# Designing a minibinder for a Paenibacillus DinB-like protein

The surface that the binder covered on this DinB-like domain-containing protein from Paenibacillus was largely helical, with aliphatic and aromatic side chains bordered by charged and polar ones. The starting minibinder had three helices and laid its long third helix across that surface. All structures and outcomes described here were computed, and none was measured.

Target sequence: MEIELEVIQSMLVKFKSEGKWTLQAISQLSEEDITWSPNQESNSIANLVAHIRGCVHSRIETIFYDIADSRDRDKEFEYGLKMSIEEAYNMTKESFDIIIQYLEHLSFNPNLLLSQPFTNRPLLYSVK

Starting binder: SKEKYKEAFRAAAAIKDPKEGHKRMQEVMKAYNEEYGEEDPDLKDFFAFFKDLSGFFLELLNYIIGIKNFN

Co-folded model of the target and the binder:
Amino acid sequence: MEIELEVIQSMLVKFKSEGKWTLQAISQLSEEDITWSPNQESNSIANLVAHIRGCVHSRIETIFYDIADSRDRDKEFEYGLKMSIEEAYNMTKESFDIIIQYLEHLSFNPNLLLSQPFTNRPLLYSVK
Amino acid sequence: SKEKYKEAFRAAAAIKDPKEGHKRMQEVMKAYNEEYGEEDPDLKDFFAFFKDLSGFFLELLNYIIGIKNFN
């Protein structure tokens, strides 16, 4: 097995496991827990959830899959950002699902790594 | 040879504790880059992206644990 495929498969194992654990942890929080931060310079859980989703949108959806950019980075760091438990859960699940689908796409064609996976790449239609 | 890194990546990914798994994965990536980073710039870029993502998820998990203590 080539080193590229082993790395991709290892990341799949890691993110699938962490996705399950992270979603379980979020489901146990209150909305107050989600908005809380220790001070105005520190992120809340809501900020982190939104920021992760935005990073996944920019780095995978827009750059790799050519999906139109709809990210509002300023809102990701808004102090007091409100988010329901359902919103936090769903947004986090979307982030993990997109990461996992991307890694599964790469595992089907590991040569996509060698052709600059973090630059302008074909959408899901890389097959000929 | 690159074979030792295949085993190292697999073992790091199997670590159940997220903090320890993240730390070990970064150590393996760093060791690989020191030996092969000039030859494998595409893997180096891939590592940088997933290091950032893994770091964000670890920070999220740490905040969840920490928030339970402050609410």

Each variant was made from the running best, initially the starting binder, and compared with it. Replacements always refer to binder positions.

## Helix 1 and the ends of helix 3

The first variant combined A13S and F70A. Ala13, in helix 1, lay against the target's Ser10 and Val13, while Phe70, at the end of helix 3, had no lasting partner. The pair was predicted to be neutral for binding and was not kept. Serine retained alanine's contacts and position 70 stayed free, suggesting that little of importance had changed.

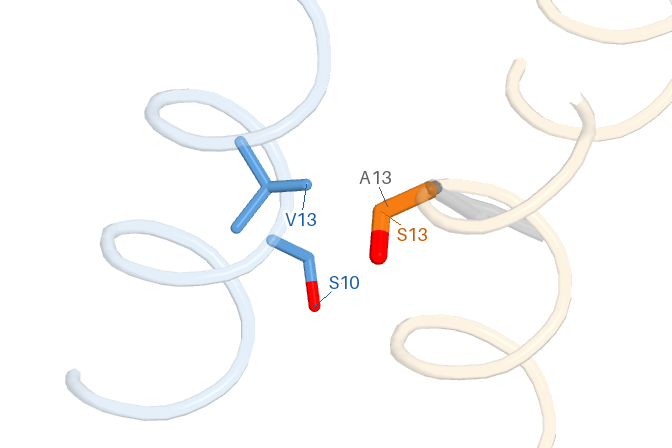
A13S beside the target's Ser10 and Val13, with the old side chain in gray, the new one in orange and target residues in blue. Throughout, dashed lines are the polar contacts of just the one model drawn; the description keeps to bonds found in a majority of the models.

F46G removed a ring, early in helix 3, that nestled among the target's Val7, Leu103, Leu106 and Leu113. The replacement compromised predicted affinity. Glycine held none of these contacts, probably leaving a hydrophobic pocket empty, and its flexibility may also have weakened the helix.

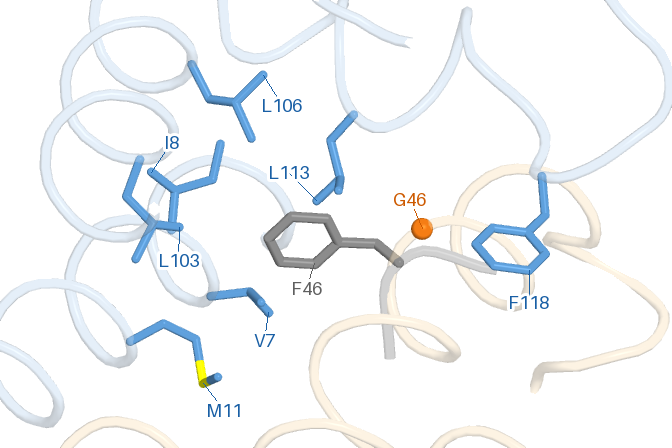
F46G with the target's Val7, Met11, Leu103, Leu106 and Leu113.

One turn earlier, L43H replaced a leucine resting on the target's Ile3 and Val7. The computed verdict was impaired binding. Histidine left both for the target's Glu4, forming a hydrogen bond that apparently did not repay the lost nonpolar packing.

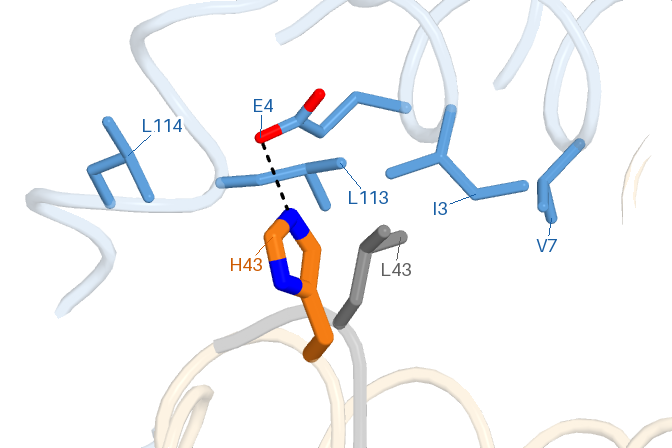
L43H with the target's Ile3, Glu4 and Val7.

F57V and I64F came together, farther along helix 3. Phe57 touched the target's Phe15, Ile52, Phe96 and Ile99, and Ile64 touched its Ala25, Leu29 and Ile45. In the model, the pair appeared neutral and was not adopted. Valine kept only Phe96 of its old partners and met the target's Glu18, while the new ring at 64 added the target's Thr22 and Ile26. A loss and a gain may have canceled, but neither replacement was tested alone.

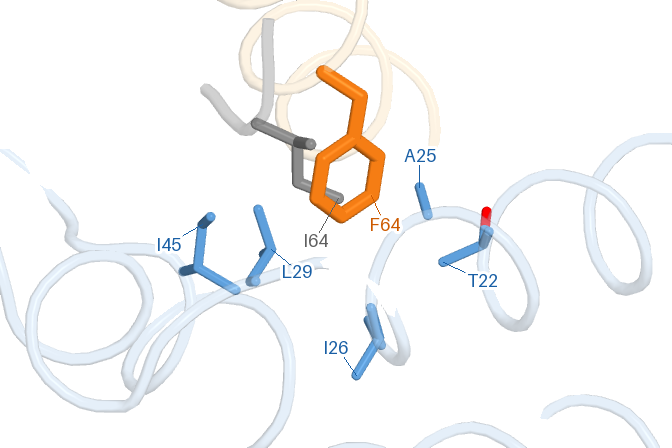
I64F with the target's Thr22, Ala25, Ile26, Leu29 and Ile45.

F70P returned to the terminal phenylalanine, which had no persistent contact with the target. It was predicted to leave binding about the same, and the running best stood. Proline found no partner either, and so near the chain's end it presumably had little helix to disrupt.

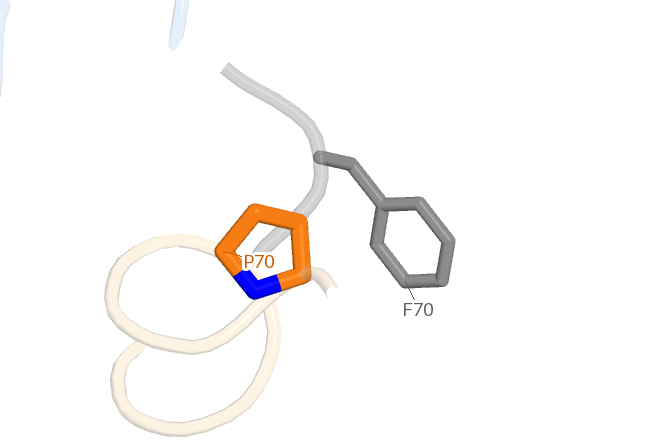
F70P, with the old binder laid onto the new pose and no target residue near enough to draw.

## Along the target's N-terminal helix

F9L altered a helix 1 residue that covered the target's Ile3 and Val7 and made a backbone hydrogen bond with its Ser10. The replacement lowered predicted affinity. Leucine kept Val7 and touched the target's Glu6, but lost Ile3 and the hydrogen bond. The broader ring probably covered this nonpolar patch better.

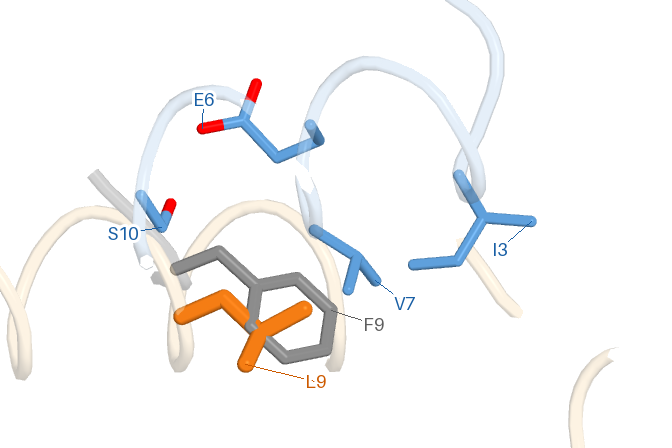
F9L with the target's Ile3, Glu6, Val7 and Ser10.

The next variant paired K6R with A13T. Lys6 hydrogen-bonded to the backbone of the target's Met1 and also lay along its Glu2, Ile3 and Glu6, while Ala13 faced its Ser10 and Val13. The modelled result was weaker binding. Arginine traded Met1 for a salt bridge with Glu2, threonine kept alanine's partners, and the binder's Phe9 lost its backbone hydrogen bond. A β-branched threonine may have fitted poorly in this helix, though either replacement could have been responsible.

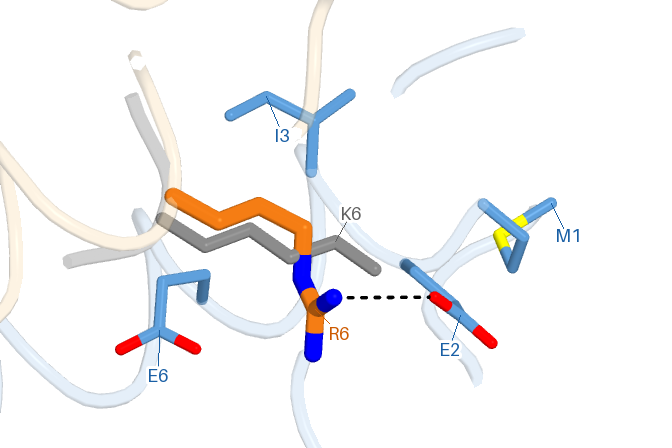
K6R with the target's Met1, Glu2, Ile3 and Glu6.

K6Q changed the same lysine, together with F49V in helix 3, where Phe49 leaned on the target's Arg59, Ile60 and Phe118. The combination appeared neutral in the prediction and was set aside. Glutamine kept Ile3 and Glu6, while valine gave up the ring's packing and showed only a backbone hydrogen bond with Arg59. The contacts did not explain why these losses cost so little.

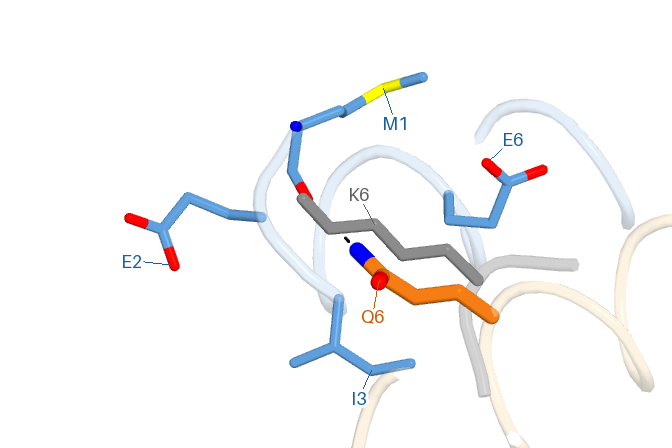
K6Q with the target's Met1, Glu2, Ile3 and Glu6.

R10F replaced a helix 1 arginine that formed a salt bridge with the target's Glu6. It was predicted to be detrimental to binding. Phenylalanine only grazed the target's Glu6 and Ser10, so a charge pair had apparently been exchanged for a ring with little to bury itself against.

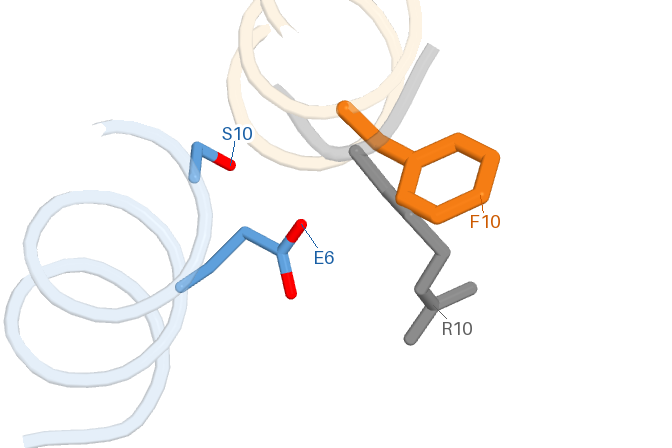
R10F with the target's Glu6 and Ser10.

K6A shortened the lysine lying along the target's N-terminus, and Y63F removed the hydroxyl from a helix 3 tyrosine touching the target's Ser44 and Ile45. The pair spared predicted affinity but did not displace the running best. Alanine reached only the target's Glu6, while phenylalanine added its Trp36 and Leu48. Either the lysine mattered little or the extra packing made up for it.

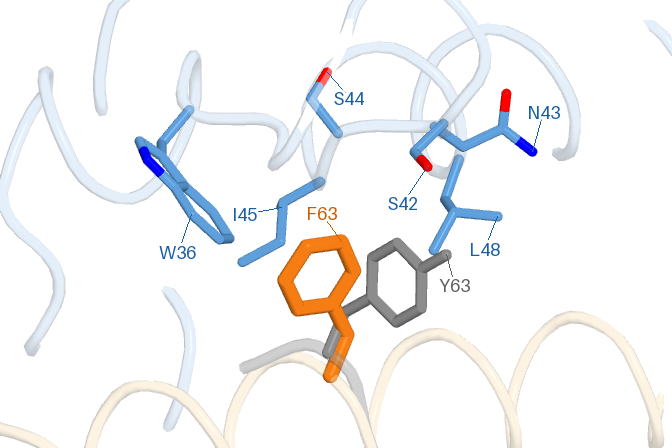
Y63F with the target's Trp36, Ser44, Ile45 and Leu48.

## Helix 3 and neighboring helix 2

F56E put an acid in the middle of helix 3, where Phe56 had rested on the target's His51, Ile52 and Cys55. The computed verdict was improved binding, and this variant became the running best. Glutamate merely brushed His51 and Ile52, but the binder's Phe46, Phe49 and Phe57 gained the target's Met11, Tyr102 and Val56, respectively. Removing the ring may have let the helix settle differently, although the binder's Met25 and Met29 lost their hold on Met11.

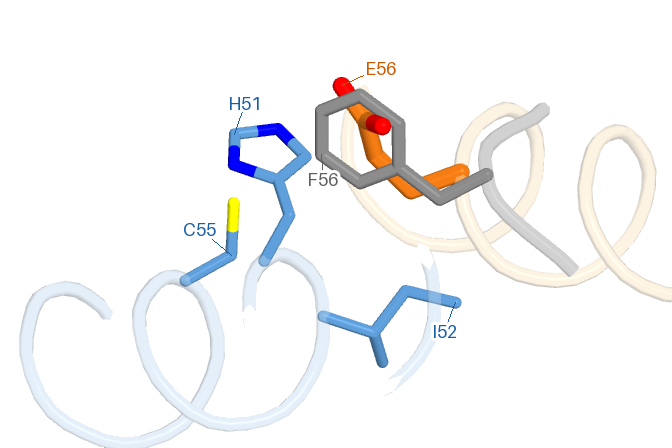
F56E with the target's His51, Ile52 and Cys55.

F46N and L61V were tried on that new background. Phe46 sat among the target's Val7, Met11, Leu103, Leu106 and Leu113, and Leu61 touched its Trp21 and Thr22. In the model, the pair severely compromised binding. Asparagine hydrogen-bonded to the backbone of Leu113 and touched the target's Phe118 but abandoned the rest of the pocket, while valine lost Trp21. Given the glycine result, losing the ring probably contributed, though L61V may have added to the damage.

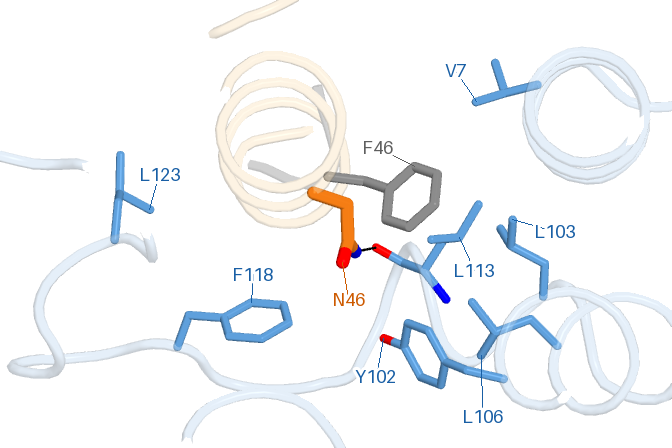
F46N with the target's Val7, Leu103, Leu106, Leu113 and Phe118.

G21Q added a side chain in helix 2, where glycine had no regular partner. It came with K68Q, late in helix 3, where lysine touched the target's Leu29 and hydrogen-bonded to the backbone of its Gln28. The pair was predicted to benefit binding and was carried forward. The binder's Gln21 and Met25 now met the target's Lys14, whereas Gln68 only skimmed the target. The new packing, or a steadier helix without glycine, could explain the gain, but the two effects of the pair were not separated.

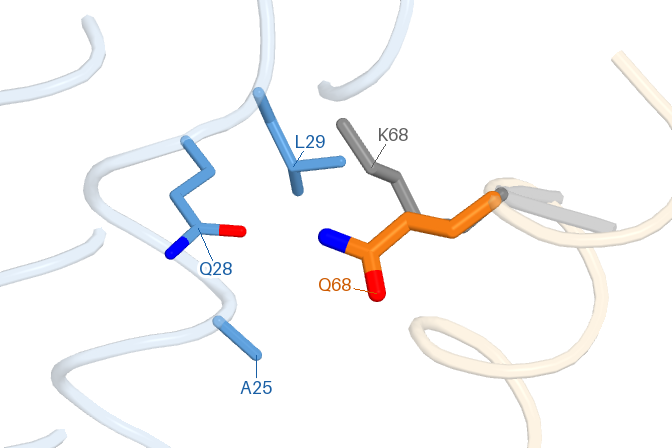
K68Q with the target's Ala25, Gln28 and Leu29.

D42E and I65E changed opposite ends of helix 3, where Asp42 touched the target's Leu114 and Ile65 touched its Trp21. Together they reduced predicted affinity. Glu42 retained Leu114, but Glu65 lost steady contact. Giving up nonpolar cover on the tryptophan seemed the likelier cause, although it was not isolated.

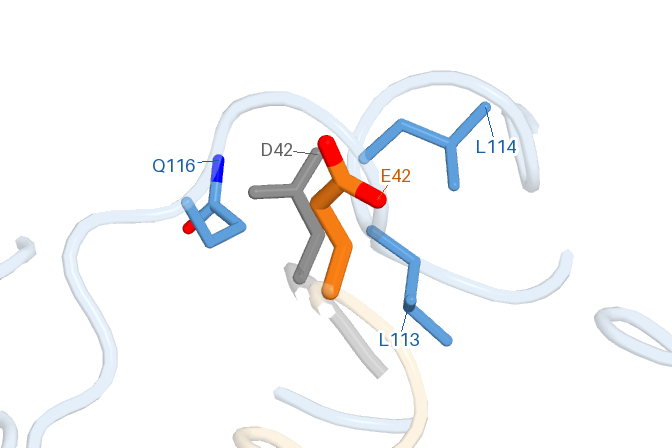
D42E with the target's Leu113, Leu114 and Gln116.

H22M, in helix 2, was combined with I64F. His22 lightly touched the target's Lys14, and Ile64 by now met its Ala25, Ile26, Leu29 and Ile45. The modelled outcome was impaired binding. Both new residues kept the old partners, and the binder's Glu56 even gained a salt bridge with the target's Arg59, but its Pro18 lost the target's Trp21. The contacts offered no clear explanation, and I64F had earlier been part of a neutral pair.

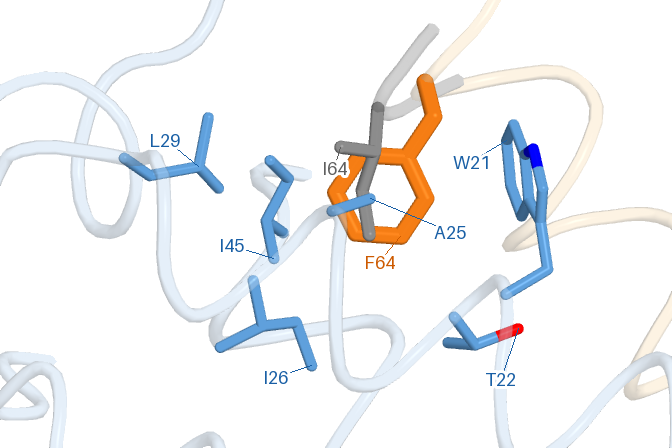
I64F with the target's Ala25, Ile26, Leu29 and Ile45.

F50Y and Q68L both lay in helix 3. Phe50 touched the target's Met11, Phe15, Ile99, Tyr102 and Leu103, while Gln68 skimmed its Ala25, Gln28 and Leu29. The pair appeared to boost binding in the prediction and became the running best. Tyrosine kept Met11 and Phe15, exchanging its other partners for the target's Lys14, and leucine settled firmly where glutamine had only skimmed. The binder's Leu53 also gained the target's Cys55 and Arg59. Better nonpolar cover at 68 was a plausible reason, but the credit could not be divided.

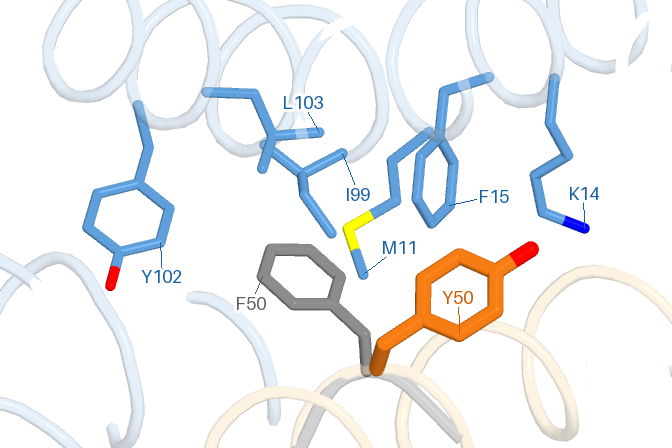
F50Y with the target's Met11, Lys14, Phe15, Ile99, Tyr102 and Leu103.

## The whole interface

That last variant was the best overall, differing from the start by G21Q, F50Y, F56E and K68L. It was predicted to bind far better than the starting binder, with a confidently modelled interface.

Final binder: SKEKYKEAFRAAAAIKDPKEQHKRMQEVMKAYNEEYGEEDPDLKDFFAFYKDLSGEFLELLNYIIGILNFN

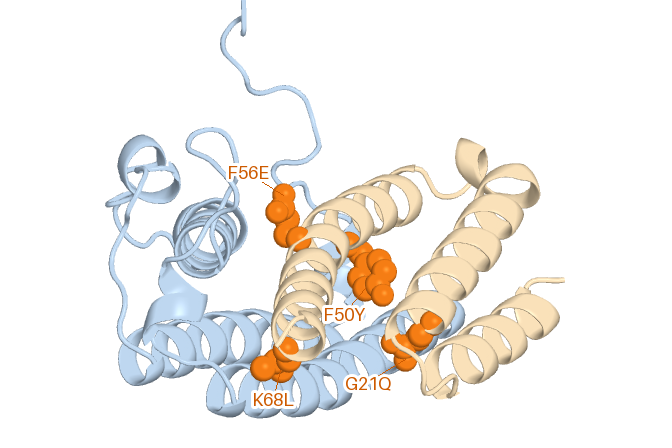
The final complex, with the target in pale blue, the binder in pale orange and the side chains that differ from the start as orange spheres.

The predictions favored a largely nonpolar face on helix 3. The clearest needs were a large hydrophobic residue at binder position 46, filling the pocket around the target's Val7, Leu103, Leu106 and Leu113, and leucine at 43, beside its Ile3. Helix 1 did best with phenylalanine at 9 and with arginine at 10, opposite the target's Glu6. Position 56 preferred glutamate to a ring. Gln21, Tyr50 and Leu68 were favored in the binder only as members of pairs, and the case for keeping Leu61 and Ile65 against the target's Trp21 also rested on paired changes. Position 70 was tolerant, and positions 6, 49 and 57 accepted smaller residues in some combinations.

The predictions argued against emptying the pocket at 46, trading nonpolar packing for a lone hydrogen bond, or replacing the charge pair at 10 with an aromatic ring.